# Editing a minibinder against a Bacillales restriction endonuclease

The target is a restriction endonuclease from Bacillales.

Target sequence: MNILENIVTELTPKEFEVYCLELLKTTNVELENCTIKHNQIIKTNDGSYQLDGLIEFNHFGVNYKTVVECKRYKSKIKRSQIQILHDTIQRIGANKGIFISTSSFQQGAMDYARIHGITLLQIVNSSIMTIQNSLSPRKIMDFSYPKYTFAIYDLKLQCPTNFAYYGNAEPLVNLLLE

Starting binder: MEELKELLRKYGKTGKPEEQRAFVKAVIKLAKEKKEEGVDILIDVIYEVLEEDPEIDPKRALEVLYVYKWLLQ

The two are predicted to dock like this:
């Protein structure tokens, strides 16, 4: 399946990062002192790391940091790209990581993410979820998704099974708190 | 495809992760066996179940149809 790339894939890399973070914001994580920042630079003893996104919030007095990586690619995301995110998470002392892509993920990338607890999201155009029965069009499928949603990968099944969007944020909130 | 209908009825009413995984596993099997031809089969299952039971959340059924289409690429 190819996501509908005409609008999202025509963005520059920076525009895509901002779009992904704005979509995360509008999916709405109502967490204590929650911030989502773009292009944060974190210095460590082994270098500087520029993060596409950083989500920070407090939960029972503990500060949580989630690193967000956003890739606008045509080909499937490889294991090595997830490995880079994992290294960044460890170097800056973050709790979690989210990898957001316009494309799907290679099996090795999904395996690596599962083992290391990294969340994989794909931006999809919701128009693919519309169906019309050829014998009874318009019979029972009269609702709409927002134009773009996050498809959340079930890493054991190795396919996307849940969706987060404005008005349905719970799947994403649950992942941030795990 | 009576198995698919029963799995959708269970997941569609409960929204439970274990019911979702059972339904998705059956959908994966259908995709392996029928490929593109299974799309219409799954659509027919979805319409039939949703028409018979208005308590079922149609979003749960449509999200699994997305899974099927994703498996075909």

All structures and binding changes here are computed, and none has been checked by experiment.

## Step 1: Gln73 to Met

Swapping the binder's last residue, Gln73, to Met leaves predicted affinity about level. Gln only grazes the target's Met1 and Asn2, and Met finds no lasting partner. The starting design remains the running best.

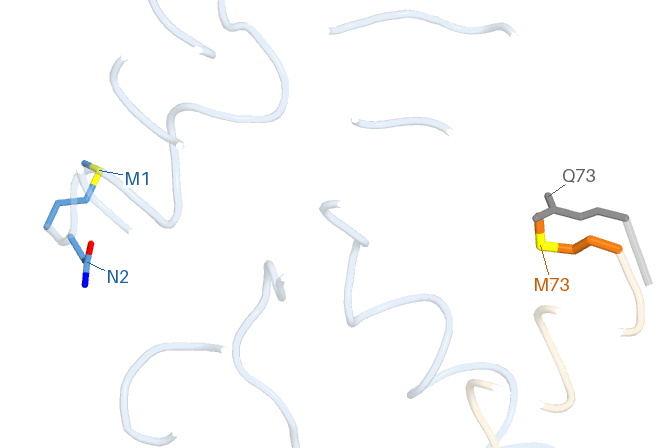
Gln73 to Met with target Met1 and Asn2, showing the old side chain in gray, the new in orange and the target's residues in blue. These views use one predicted model apiece and draw its polar contacts as dashes; a bond that most other predictions lack is treated as absent in the text.

## Step 2: Asp44 to Tyr, Val67 to Phe

Computed binding goes down with Asp44 to Tyr and Val67 to Phe, and both are dropped. In helix 3, Asp44 brushes target Asn133; in helix 4, Val67 rests on target Cys159 and Thr161. A ring may crowd either spot, but the variant cannot be placed reliably.

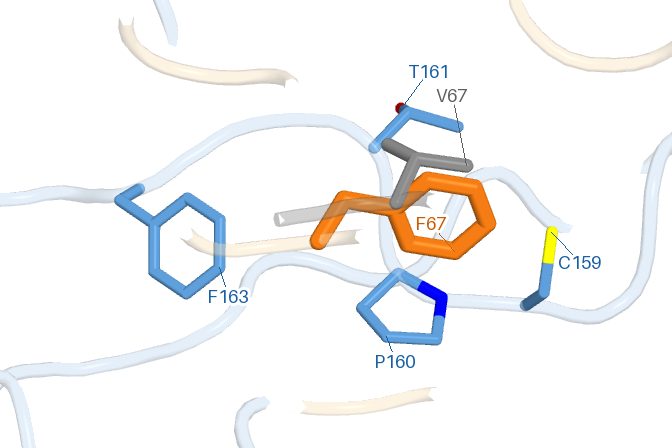
Val67 to Phe with target Cys159, Pro160, Thr161 and Phe163.

## Step 3: Gln20 to Phe, Lys69 to Gln

Gln20 to Phe with Lys69 to Gln is expected to reduce affinity, so the running best stands. Gln20, in helix 2, hydrogen-bonds to the target's Asn162 and Thr161 backbone, while Lys69 leans on target Ile128. The new binding geometry is uncertain, and neither swap can be singled out.

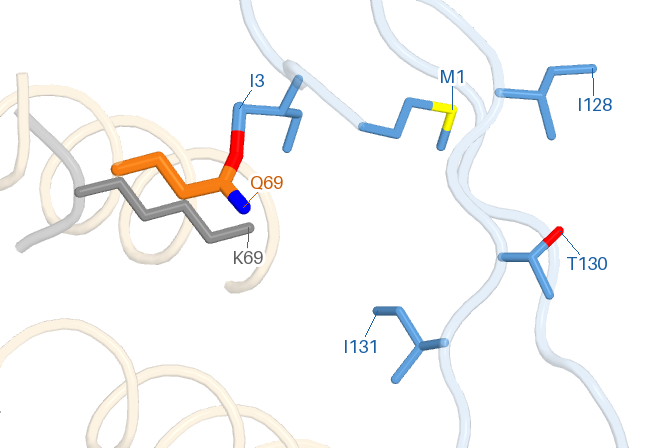
Lys69 to Gln with target Ile128, Thr130 and Ile131.

## Step 4: Gln20 to Glu, Ile46 to Met, Glu51 to Thr

With Gln20 to Glu, Ile46 to Met and Glu51 to Thr, predicted affinity falls, and the set is discarded. Glu20 lacks Gln's hydrogen-bond donor, and Met46 replaces a branched side chain lying against target Met141; Glu51 had no regular partner. Without a dependable model of the complex, the cause stays open.

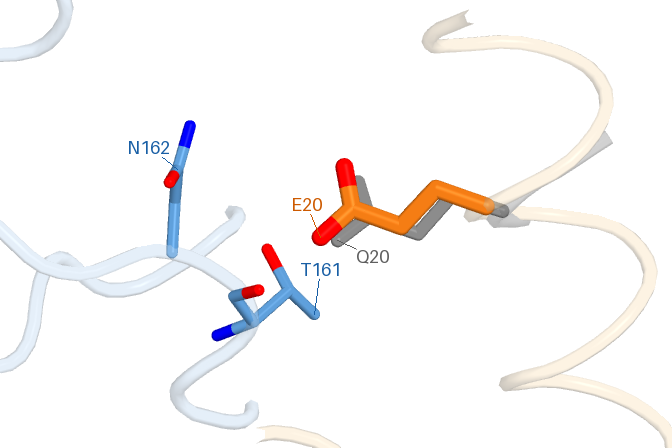
Gln20 to Glu with target Thr161 and Asn162.

## Step 5: Lys59 to Arg, Tyr66 to Thr, Gln73 to Asn

Lys59 to Arg, Tyr66 to Thr and Gln73 to Asn make the design less likely to bind, by the model, and none is kept. No clear binding mode emerges. Tyr66 is the natural suspect: it covers the target's Val124, Ile128, Met129, Pro160 and Phe163, a hydrophobic surface too broad for Thr. Arg59 at least retains the length and charge of a Lys lying along target Phe143 and Tyr145.

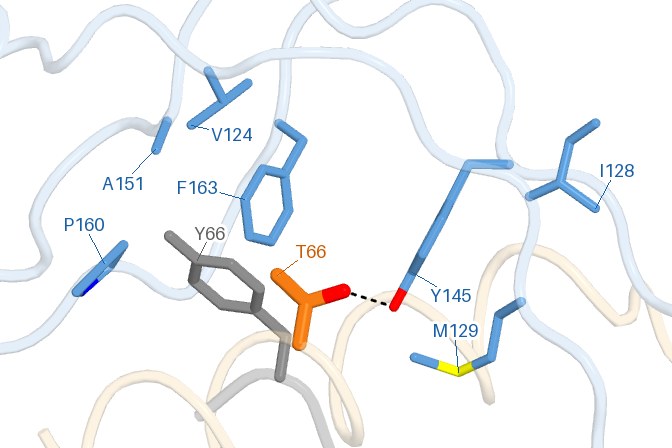
Tyr66 to Thr with target Val124, Ile128, Met129, Pro160 and Phe163.

## Step 6: Glu51 to Asp

Glu51 to Asp barely moves computed binding and is not carried forward. Asp gains a salt bridge to target Arg138, but binder Ile43 loses target Ile131 and binder Lys59 loses target Tyr145, which may offset it.

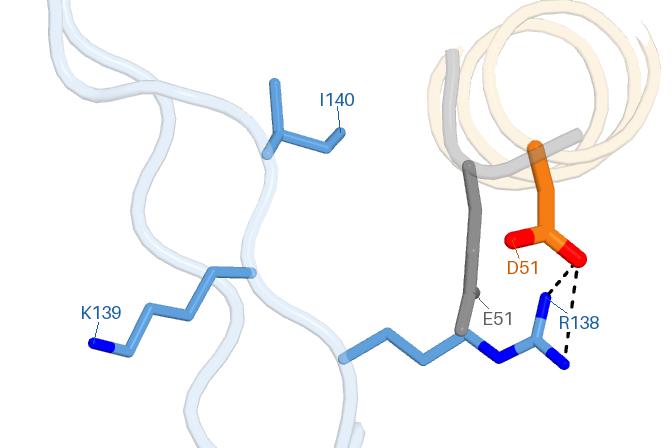
Glu51 to Asp with target Arg138, Lys139 and Ile140.

## Step 7: Leu62 to Ala, Leu65 to Arg, Gln73 to Ala

Predicted affinity falls sharply with Leu62 to Ala, Leu65 to Arg and Gln73 to Ala, leaving the running best unchanged. Both leucines, in helix 4, touch target Ile131, and Leu62 also reaches target Met141 and Phe143. A charge beside this greasy patch could be costly, though the variant's placement is too uncertain to tell.

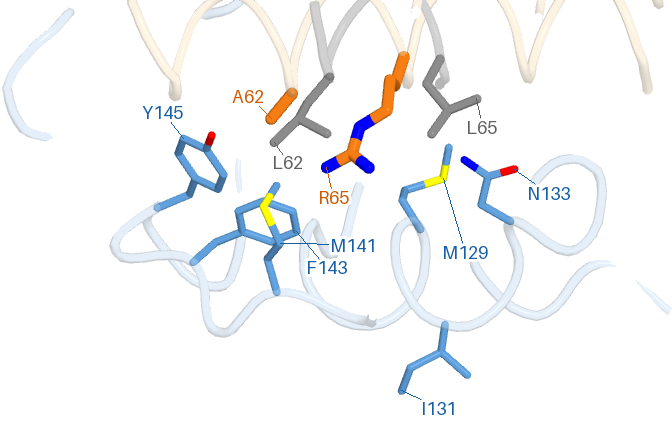
Leu62 to Ala and Leu65 to Arg with target Ile131, Met141 and Phe143.

## Step 8: Gln20 to Leu, Glu63 to Ala

Gln20 to Leu with Glu63 to Ala is expected to enhance affinity, and the pair becomes the running best. Leu20 trades hydrogen bonds for packing on the same target residues, Thr161 and Asn162. Ala63 keeps the contact with target Phe163 without holding a carboxylate against the ring. Either swap could be responsible.

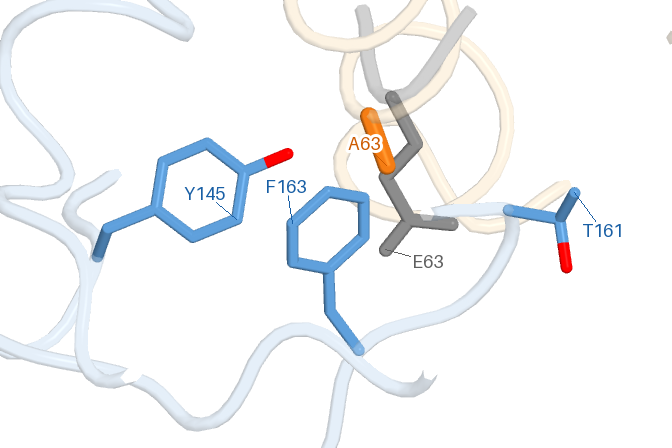
Glu63 to Ala with target Tyr145, Thr161 and Phe163.

## Step 9: Lys59 to Glu, Leu65 to Val

Computed binding goes down for Lys59 to Glu plus Leu65 to Val, so both are set aside. Glu59 hydrogen-bonds to target Tyr165 but gives up Lys's packing on target Phe143 and its backbone hydrogen bond to target Tyr145. The shorter Val65 no longer reaches target Ile131. Both losses plausibly contribute.

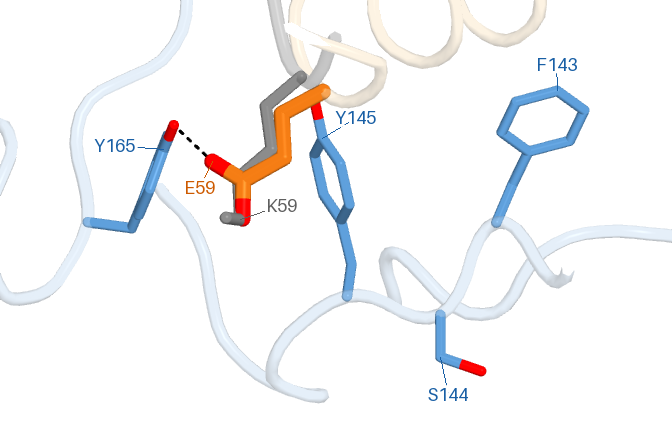
Lys59 to Glu with target Phe143, Tyr145 and Tyr165.

## Step 10: Lys59 to Arg

Alone, Lys59 to Arg leaves predicted affinity essentially unchanged, and Lys stays. Arg reproduces the packing on target Phe143, Tyr145 and Tyr165 and the backbone hydrogen bond, suggesting that either long, positive side chain suits these rings.

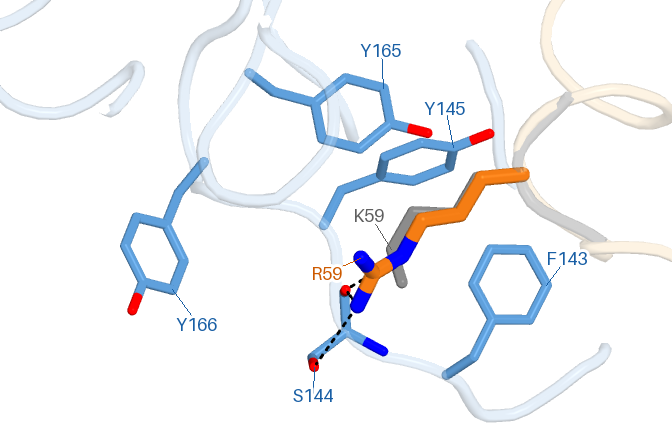
Lys59 to Arg with target Phe143, Tyr145 and Tyr165.

## Step 11: Ile43 to Lys

Ile43 to Lys makes the design more likely to bind, by the model, and joins the running best. In helix 3, Ile lay against target Ile131, whereas Lys only skims target Ser134 and Leu135. Binder Tyr66 and Val67 also lose packing, so the contacts do not explain the gain.

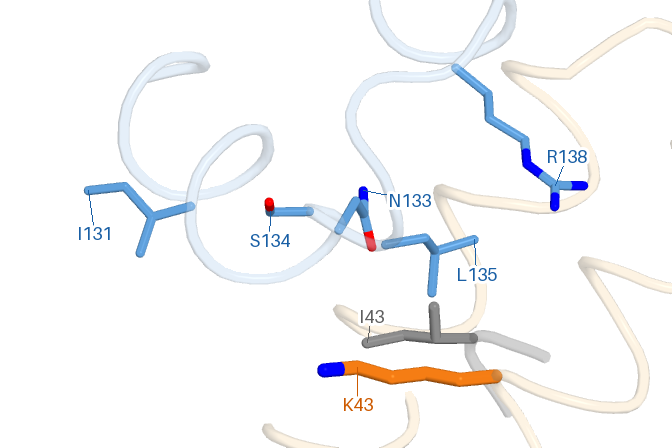
Ile43 to Lys with target Ile131, Ser134 and Leu135.

## Step 12: Lys59 to Arg, Leu62 to Gly, Val67 to Thr

Predicted affinity rises with Lys59 to Arg, Leu62 to Gly and Val67 to Thr, and all three are kept. Thr67 exchanges Val's packing on target Phe163 for a hydrogen bond to the target's Pro160 backbone. Gly62 gives up Leu's contacts with target Asn133, Leu135 and Phe143, perhaps letting the partners settle closer, as binder Tyr47 now meets target Ile131. Arg59 was neutral earlier, which points to the other two swaps without separating them.

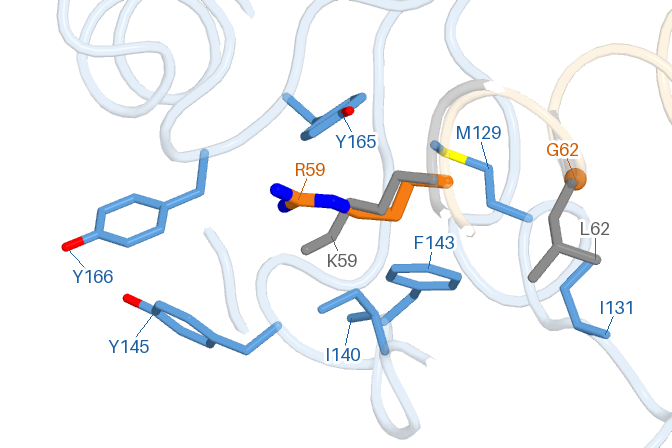
Lys59 to Arg and Leu62 to Gly with target Met129, Ile131, Phe143 and Tyr165.

## Step 13: Ile28 to Pro, Ala63 to Pro

With Ile28 to Pro and Ala63 to Pro, computed binding goes down steeply, and the pair is dropped. Pro63 keeps target Phe163 and adds target Met129. Pro28 loses Ile's contact with target Leu157, and binder Val24 comes away from target Leu157 and Thr161. Proline lacks a backbone hydrogen-bond donor and may distort helix 2 here.

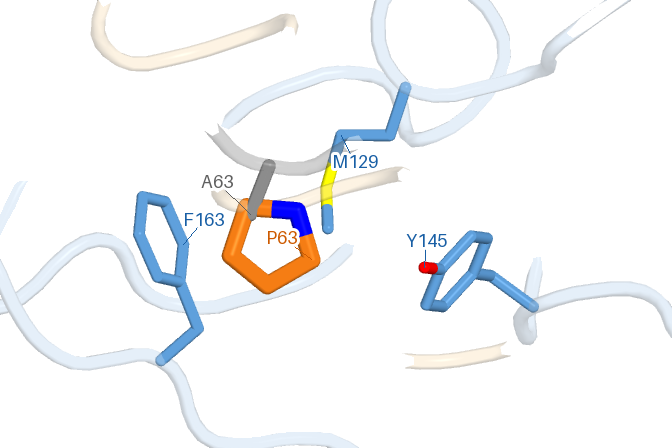
Ala63 to Pro with target Met129, Tyr145 and Phe163.

## Step 14: Tyr47 to Thr

Tyr47 to Thr has little effect on predicted affinity, and the running best keeps Tyr. Thr loses packing on target Ile131 and Asn133 and a hydrogen bond to the latter's backbone, so these contacts appear dispensable.

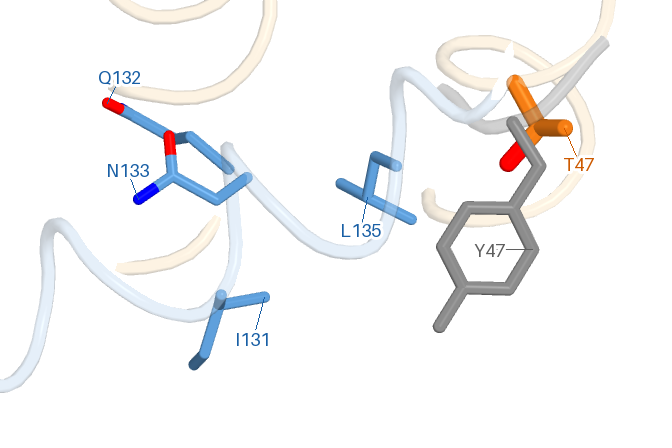
Tyr47 to Thr with target Ile131, Asn133 and Leu135.

## Step 15: Ala63 to Pro

By itself, Ala63 to Pro is expected to enhance affinity, giving a new running best. Its ring lies against target Asn162 as well as Phe163. New hydrogen bonds link the binder's Gly62 backbone to target Tyr145 and binder Asp44 to target Ser134, perhaps because proline reshapes this part of helix 4. The result implicates Pro28 in the loss at step 13.

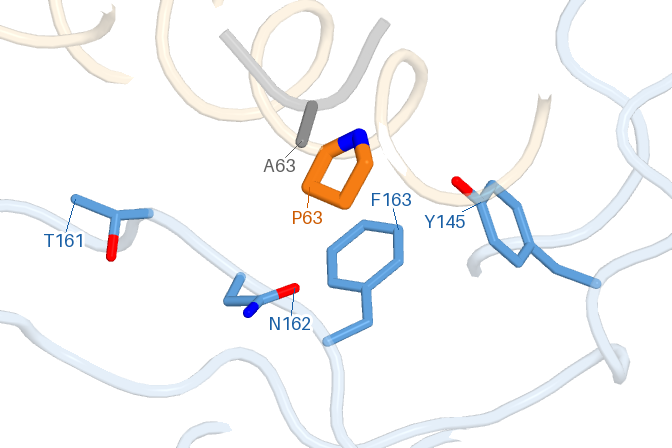
Ala63 to Pro with target Tyr145, Asn162 and Phe163.

## Step 16: Asp44 to Ser, Arg59 to Val, Pro63 to Ala

Predicted affinity falls with Asp44 to Ser, Arg59 to Val and Pro63 to Ala, and none is kept. The binder shifts on the target. Ser44 loses the hydrogen bonds to target Ser134, Val59 holds target Tyr165 but not Tyr145, and Ala63 lets go of target Asn162. Undoing step 15 probably accounts for some of the loss.

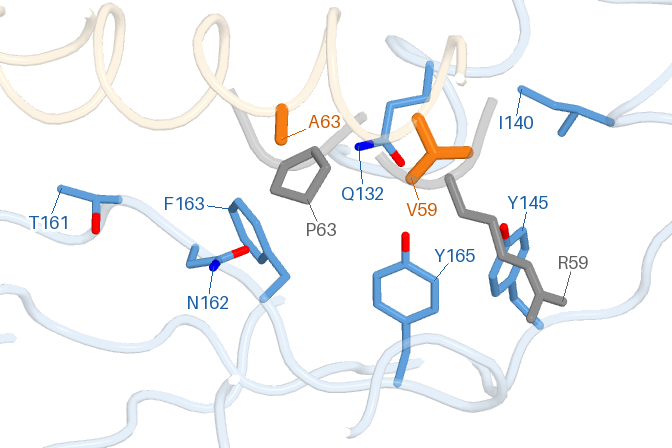
Arg59 to Val and Pro63 to Ala with target Tyr145, Asn162, Phe163 and Tyr165.

## The final design

The overall best comes from step 15 and carries Leu20, Lys43, Arg59, Gly62, Pro63 and Thr67. Its modelled interface is confident, and its computed binding is far above the starting design's.

Final binder: MEELKELLRKYGKTGKPEELRAFVKAVIKLAKEKKEEGVDILKDVIYEVLEEDPEIDPRRAGPVLYTYKWLLQ

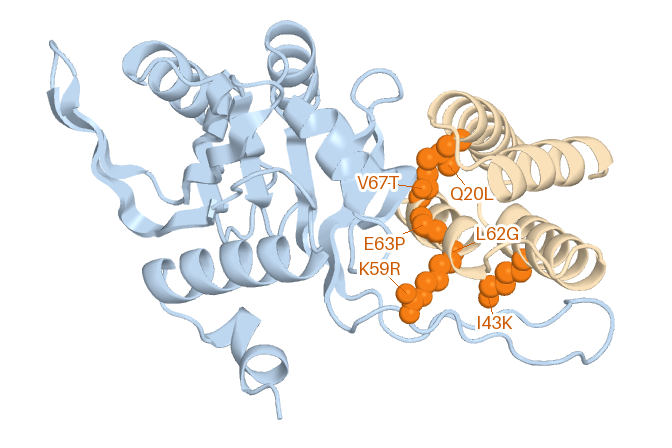
The final complex, with the target pale blue, the binder pale orange and side chains that differ from the start as orange spheres.

## What this target wants

The predictions favor a largely hydrophobic helix 4 face with a few well-placed hydrogen bonds. Binder Tyr66 covers target Val124, Ala151, Pro160 and Phe163, and binder Trp70 bonds to target Tyr153 while lying on residues 158 to 160, though neither was tested alone. Binder position 59 suits Lys or Arg against the target's tyrosines, 63 suits Pro against Phe163, and 65 suits Leu against Ile131. Gly62 and Thr67, favored as part of a group, supply hydrogen bonds to target Tyr145 and the Pro160 backbone.

On helix 2, the predictions favor nonpolar Leu20, Val24 and Ile28 over target Leu157, Thr161 and Asn162, beside a salt bridge from binder Arg21 to target Asp154. On helix 3, Lys is preferred to Ile at 43 and Asp44 bonds to target Ser134, while binder positions 47 and 51, like the terminal 73, seem tolerant.

The clearest thing to avoid is proline at binder position 28. Rings at 20, 44 or 67, Glu or Val at 59, Arg or Val at 65 and Thr at 66 also accompany weaker predicted binding, though always alongside other swaps.